A phenylalanine stands out on one helix of the target, just after an aspartate and a serine: a large aromatic side chain in a protein rich in acidic residues. The target is a carrier domain-containing protein from Marinobacterium, possibly a single domain of it, and the binder is a nanobody (VHH). All structures and binding effects here are computed, not measured in a laboratory.

Target sequence: MNETAKNSEQILAILKRELGNIAPEADLDALEPSLDVREELDIDSFDFVRYIAAVCETLETDVPEQDYIEFSTLERAQRYLLR

Starting nanobody: EVQLQASGGGLVQAGGSLRLSCAASGRTSSIIASAWFRQAPGKEREFVTAILSNGTSGSYTDSVKGRFTISRDNAKNTVYLEMNSLKPEDTAVYYCATQSSLYDSSLGRYVFNDYWGQGTQVTVSS

Predicted starting complex, target first:
């Protein structure tokens, strides 16, 4: 019945696309998924929120503020969004 | 609808200190991040610092690290910028900005909006 499950690869691609819109000079294919994107890409808190907002809009989903920390790495964000 | 009022600017001697305030009104519970930007004459507006509504601060632009501190008083819906060891190069109009998130039931999702205050002038004399 519930069957449109987002797959892990699709979510990662969306995360990388939206992060690239905030940090267009970044080599996102070289970014290790376990590293903190704010530190690795030198993005500020305002840009970090814009990244999360863009992901939420693309996926038509909600992320409450208390869960923003889950977006600190690509790996954590991917895992969070699969739930 | 969030309205922002920045204040606390003025004239100060080099080496001095100022504290800027950004008071928010309206739908303040929707605010998820606040930031300070500045614009010196003849230059583009530049990011200074930001803070999330949960109190976590973001990065600071290099020229202000160790001298400026952002903080938040949620009870007053006010964000502060503490500026110490001021230099003539810090002379600018300082703007506060917020990002808000509200659930739109007609769209079935959250909508994000940016709001900007009018600037407050900071002038640092040598």
């Amino acid at each position: 019945m519930n069957e449109t499950a987002k797959n892990s690869e699709q979510i990662l691609a969306i995360l990388k696309r939206e992060l690239g819109n905030i940090a267009p000079e970044a080599d996102l294919d070289a970014l290790e998924p376990s590293l903190d994107v704010r530190e690795e890409l030198d993005i500020d808190s305002f840009d970090f929120v814009r990244y999360i907002a863009a992901v939420c809009e693309t996926l038509e989903t909600d992320v409450p503020e208390q869960d923003y920390i889950e977006f600190s790495t690509l790996e954590r964000a991917q895992r969070y969004l699969l739930r | 609808e969030v309205q922002l009022q920045a204040s606390g600017g003025g004239l100060v001697q080099a080496g001095g200190s100022l504290r800027l305030s950004c008071a928010a009104s309206g739908r303040t519970s929707s605010i998820i991040a606040s930031a300070w930007f500045r614009q010196a004459p003849g230059k583009e507006r530049e990011f200074v610092t930001a803070i999330l509504s949960n109190g976590t601060s973001g990065s600071y632009t290099d020229s202000v690290k160790g001298r400026f501190t952002i903080s938040r008083d949620n009870a007053k819906n006010t964000v502060y910028l503490e500026m110490n060891s001021l230099k003539p190069e810090d002379t600018a109009v300082y703007y506060c900005a917020t990002q808000s998130s509200l659930y739109d039931s007609s769209l079935g999702r959250y909508v994000f909006n940016d709001y900007w205050g009018q600037g407050t002038q900071v002038t640092v004399s040598s």

Residues are numbered sequentially along each chain, without an antibody scheme. Substitutions are always in the nanobody, and each mutant is compared with the parent, the best design up to that point.

L52P puts proline into CDR2 of the starting design, which has no reliable placement on the target and so no contacts to report. The substitution is predicted to weaken binding. The mutant cannot be placed either, leaving the loss unexplained.

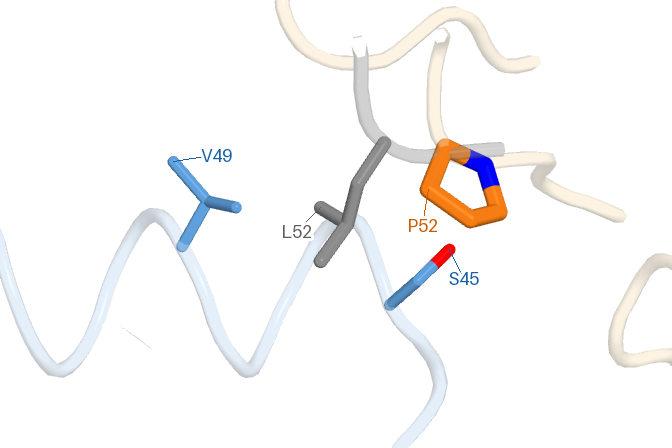
L52P near target S45 and V49, with the old side chain in gray, the new one in orange and target residues in blue. Here and below, any dashes link polar atoms that lie close in one sampled model; the description keeps to bonds found in a majority of the models.

S53G+T98P changes a residue each in CDR2 and CDR3, neither with an established partner. Together they are predicted to weaken binding. The binding mode is still undefined, so contacts offer no explanation.

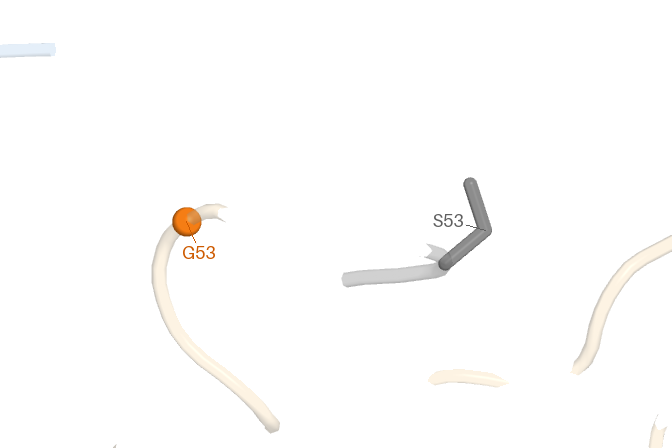
S53G, with the old binder laid onto the new pose and no target residue near enough to draw.

A97V+R109H alters two CDR3 residues in the same unplaced parent. Predicted binding stays about level, and the starting design is retained. V97 rests against target F46 and H109 grazes target D62, but these contacts bring no net gain.

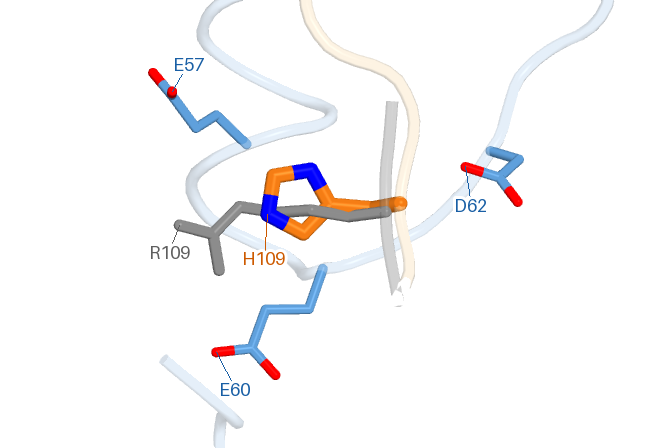
R109H with target E57, E60 and D62.

N54S+Q99L replaces two amides without defined contacts, one in CDR2 and one in CDR3. This pair is predicted to strengthen binding greatly, and the mutant becomes the parent. S54 hydrogen-bonds to target E65, while L99 lies against target F46, V49 and R50. A hydroxyl suits the carboxylate, and leucine probably covers a nonpolar patch that includes the arginine's carbon chain, though this mutant cannot separate their contributions.

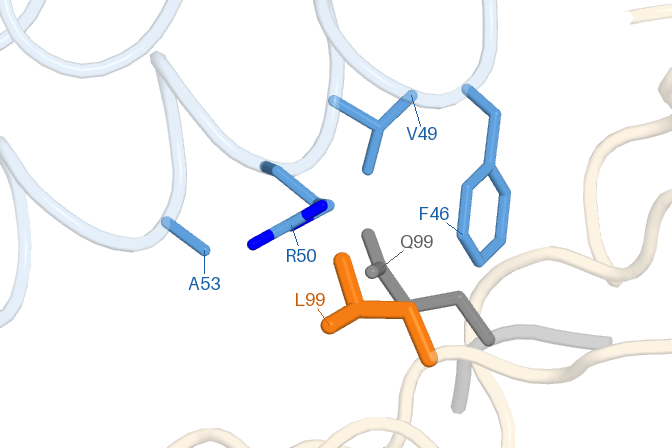
Q99L among target F46, V49, R50 and A53.

L99W+Y110N enlarges the leucine on that patch and replaces a CDR3 tyrosine lying against target D62. The combination is predicted to weaken binding sharply, and the complex is no longer well defined. Tryptophan may be too bulky here, although losing the tyrosine could also matter.

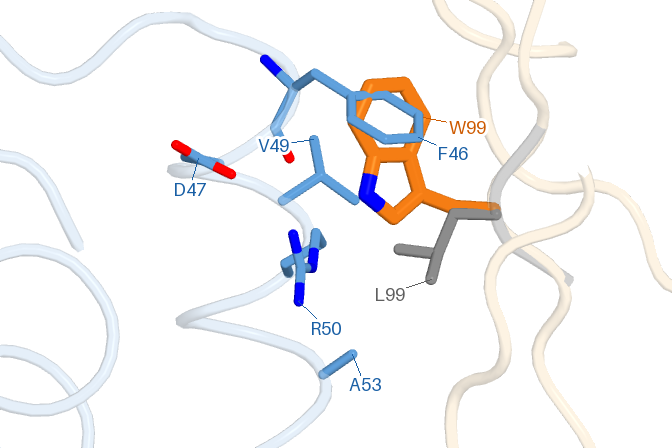
L99W laid onto the parent's pose, with target F46, D47, V49, R50 and A53.

Y110K exchanges only the tyrosine against target D62. It is predicted to strengthen binding and is carried forward. K110 keeps the contact and adds a salt bridge to D62, while binder S59 gains a backbone hydrogen bond to target S45. Pairing a positive charge with the aspartate is the likely benefit.

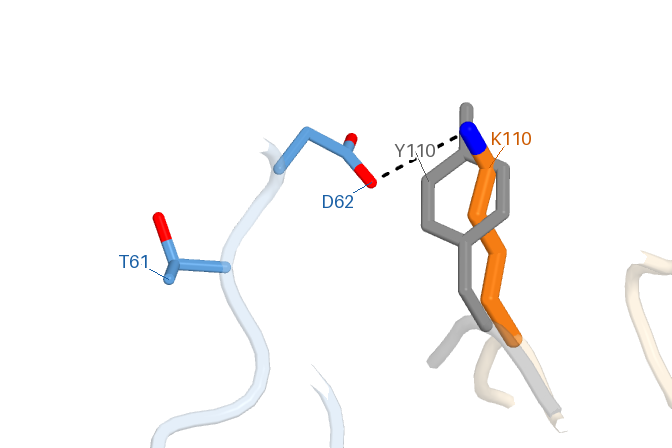
Y110K beside target T61 and D62.

S34H+S54L replaces a CDR1 serine that brushes target F46 and the CDR2 serine that bonds to target E65 through both backbone and side chain. Binding is predicted to weaken greatly. No dependable placement remains, perhaps because leucine cannot replace the hydroxyl's bond or because histidine crowds its surroundings.

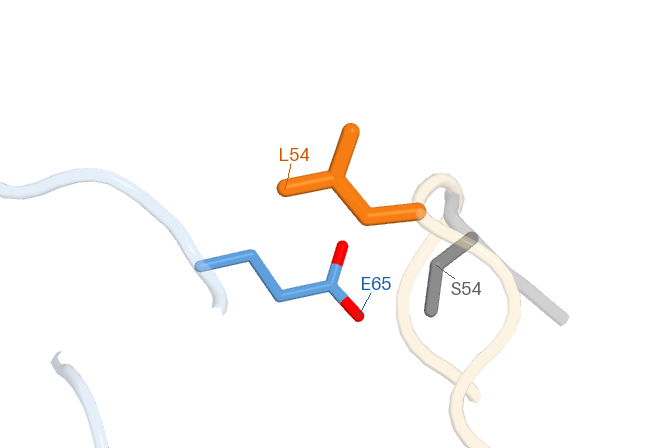
S54L laid onto the parent's pose, next to target E65.

L99V shortens the side chain touching target F46, V49 and R50 by one carbon. This alone is predicted to weaken binding severely, and the nanobody's position becomes uncertain. Being nonpolar is evidently not enough: valine branches closer to the backbone and probably lacks leucine's reach across the patch.

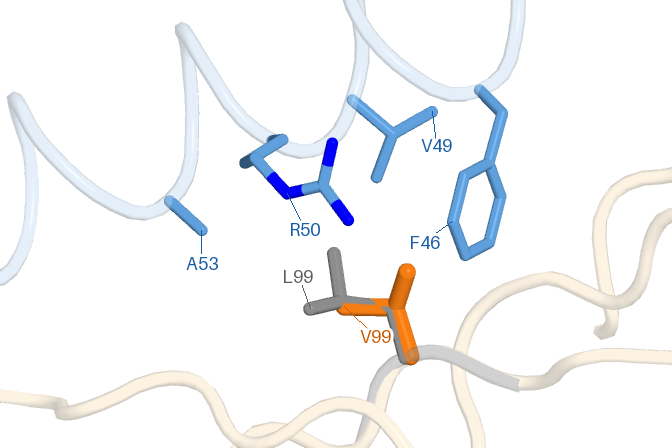
L99V laid onto the parent's pose, with target F46, V49, R50 and A53.

A50S adds a hydroxyl to a CDR2 alanine in faint contact with target S45 and F46. The change is predicted to weaken binding. S50 hydrogen-bonds to target S45 and binder F112 gains a backbone bond to target E57, but binder S59 loses its backbone bond to S45. The new bonds may not repay that loss, or the cost of a polar group beside the aromatic ring.

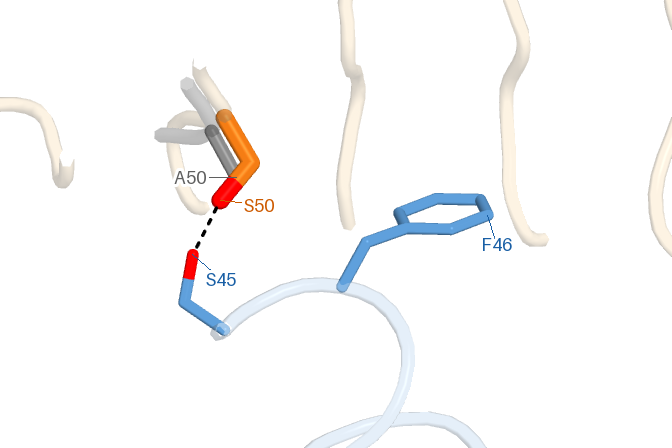
A50S next to target S45 and F46.

R109K+D114T changes two CDR3 residues: an arginine that skims target E57 and E60, and an aspartate salt-bridged to target R50. The pair is predicted to strengthen binding, and both substitutions enter the parent. K109 hydrogen-bonds to the backbone of E57 and lies against E60, while T114 trades the salt bridge for contact with target F46. Binder A50 also settles against F46, and target E57 gains packing from binder V111 and a backbone bond from binder F112. A closer overall fit seems to outweigh the lost charge pair, but neither substitution can be credited alone.

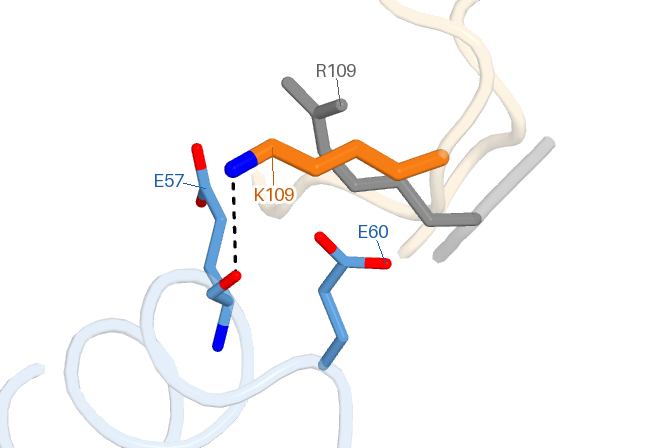
R109K with target E57 and E60.

K109D+T114N revisits both positions, replacing the lysine at target E57 and E60 and the threonine on target F46. These substitutions are predicted to weaken binding greatly, and no trustworthy complex emerges. Aspartate would plausibly be repelled by the two glutamates, and asparagine lacks threonine's methyl group for meeting the ring.

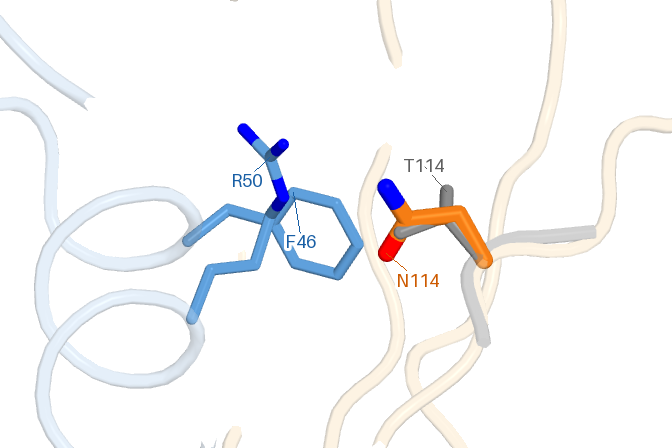
T114N laid onto the parent's pose, with target F46 and R50.

A97Q+F112L replaces an alanine against target F46 and a phenylalanine spanning target A53, C56 and E57. Here binding is predicted to weaken markedly. Q97 still meets F46, and L112 keeps the backbone bond to E57 but packs against target A53 and A54. Binder V111 and T114 lose their packing on E57 and F46, respectively. Either the longer polar residue or the missing ring could be unseating CDR3.

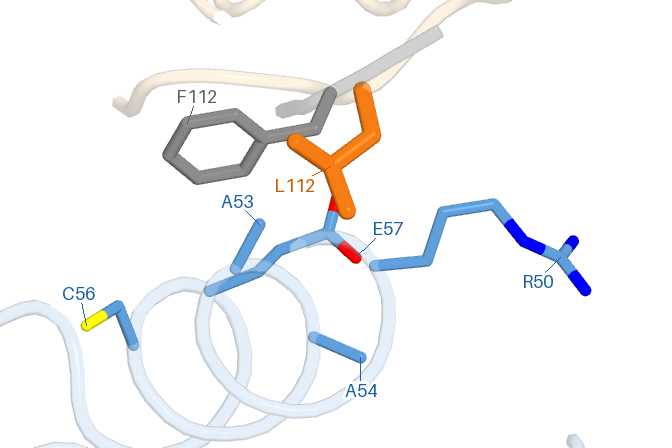
F112L with target R50, A53, A54, C56 and E57.

S54V changes only the serine hydrogen-bonded to target E65. It is predicted to weaken binding by a wide margin. Valine hardly reaches E65 and the nanobody shifts: its I32 now meets E65, while its F37, F47 and A50 lose their packing on target F46. The serine's bonds therefore appear to help orient the whole binding face.

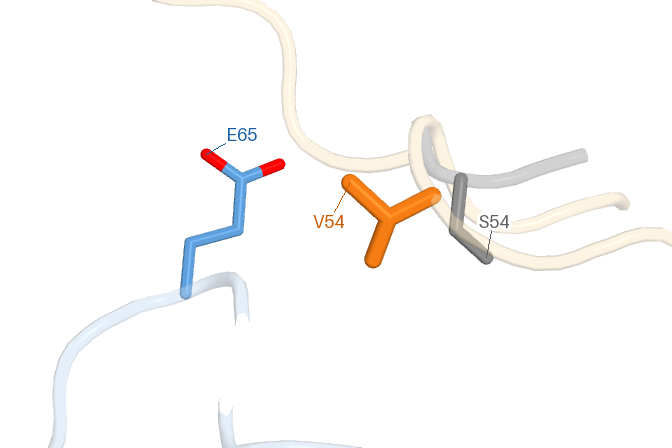
S54V near target E65, with the old binder laid onto the new pose.

S59H replaces a CDR2 serine that bonds to target S45 through its backbone and side chain. Predicted binding is essentially unchanged, so the parent stays. H59 keeps both kinds of bond, adds one to the S45 backbone and packs against target D44 and S45. The added contacts may only offset the cost of desolvating and ordering a larger side chain.

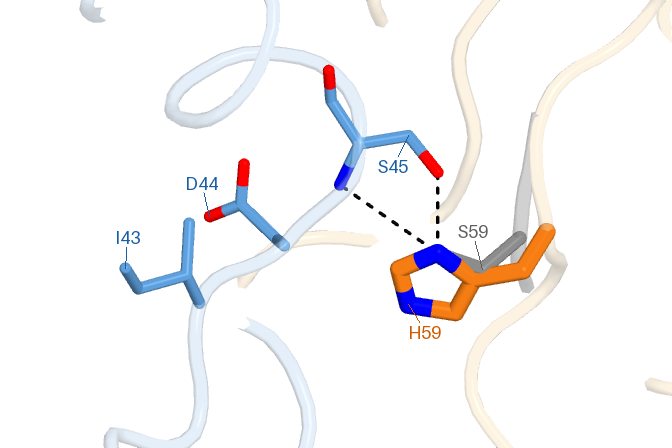
S59H with target I43, D44 and S45.

S59Y+F112W enlarges that serine at target S45 and the phenylalanine on target A53, C56 and E57. The two are predicted to weaken binding substantially. Y59 touches S45 without hydrogen bonds, W112 keeps its neighbours but loses the backbone bond to E57, and binder A50 no longer packs against target F46. Added bulk at either site may hold bonding partners apart.

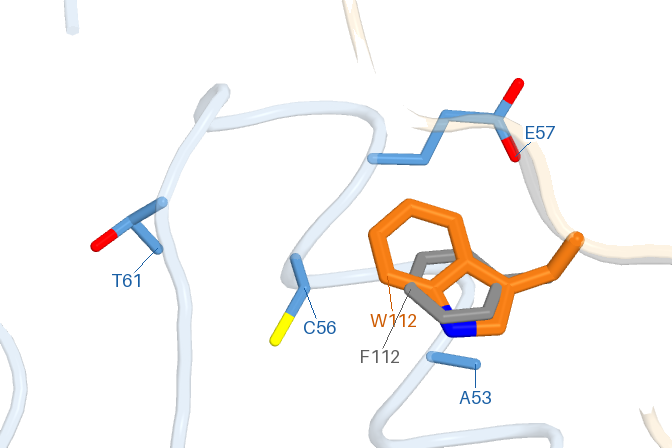
F112W with target A53, C56, E57 and T61.

A35S+G58V alters a CDR1 alanine resting on target F46 and a CDR2 glycine at the edge of target S45. Binding is predicted to weaken steeply. Neither new residue holds a consistent target contact, the nanobody moves, and its A50 loses its packing on F46. Polarity beside the ring or valine's more restricted backbone could be responsible.

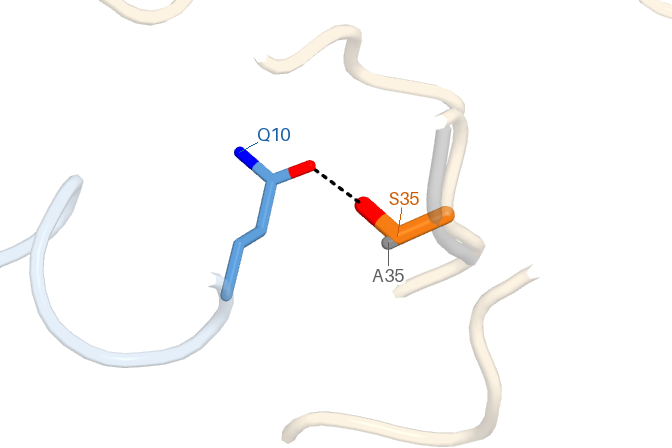
A35S with target Q10, the old binder laid onto the new pose.

S59N+T98R replaces the serine bonded to target S45 and a CDR3 threonine that only grazes target F46. The pair is predicted to leave binding much as it was and is not adopted. N59 preserves the bonds to S45 and adds one to its backbone, while R98 remains marginal to F46. As with histidine, position 59 seems tolerant when its hydrogen bonds survive.

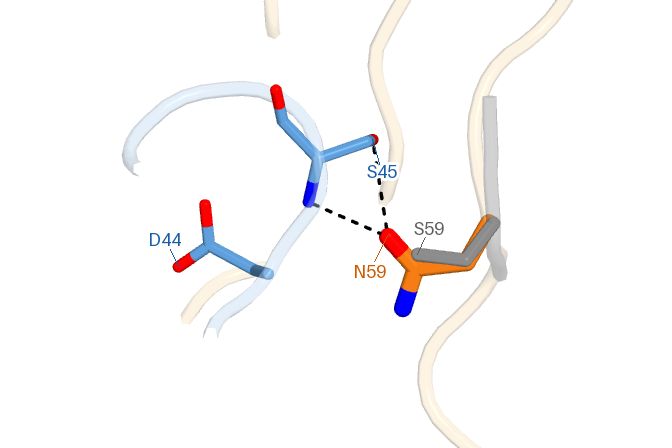
S59N beside target D44 and S45.

The best design overall is N54S+Q99L+R109K+Y110K+D114T. It has a confidently modelled interface and is predicted to bind far more strongly than the start.

Final sequence: EVQLQASGGGLVQAGGSLRLSCAASGRTSSIIASAWFRQAPGKEREFVTAILSSGTSGSYTDSVKGRFTISRDNAKNTVYLEMNSLKPEDTAVYYCATLSSLYDSSLGKKVFNTYWGQGTQVTVSS

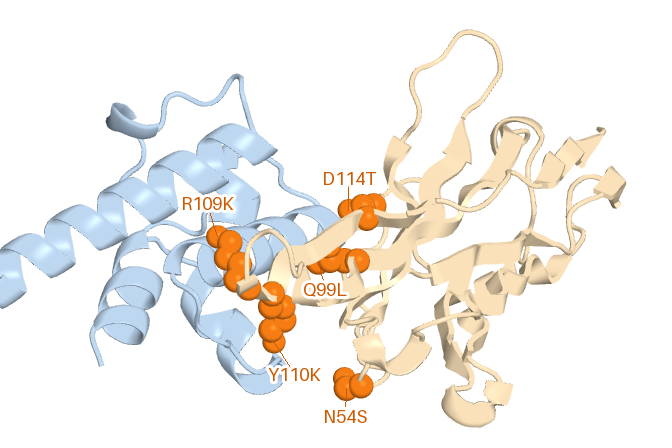
The whole final complex, with the target pale blue, the binder pale orange and side chains that differ from the start as orange spheres.

The predictions favor a binder that surrounds target F46 with largely nonpolar surface. Here that comes from four alanines (A33, A35, A50 and A97), the framework rings F37 and F47, and L99 and T114. Leucine is the favored residue tried at 99, where it also reaches target V49 and R50. Beyond this core, binder F112 lies over target A53, C56 and E57, binder V111 meets E57, and binder L52 touches target E65 and Y68.

Around the rim, the predictions favor matched polar partners: serine at 54 for target E65, lysine at 110 for target D62, and serine, histidine or asparagine at 59 for target S45. Lysine at 109 suits target E57 and E60, though its benefit is seen only together with T114.

The clearest things to avoid, each predicted to weaken binding alone, are valine at 99 or 54, serine at 50 and, in the starting design, proline at 52. Paired substitutions warn less directly against an acid at 109, tryptophan at 99, replacing F112, and polar residues in place of the alanines around target F46.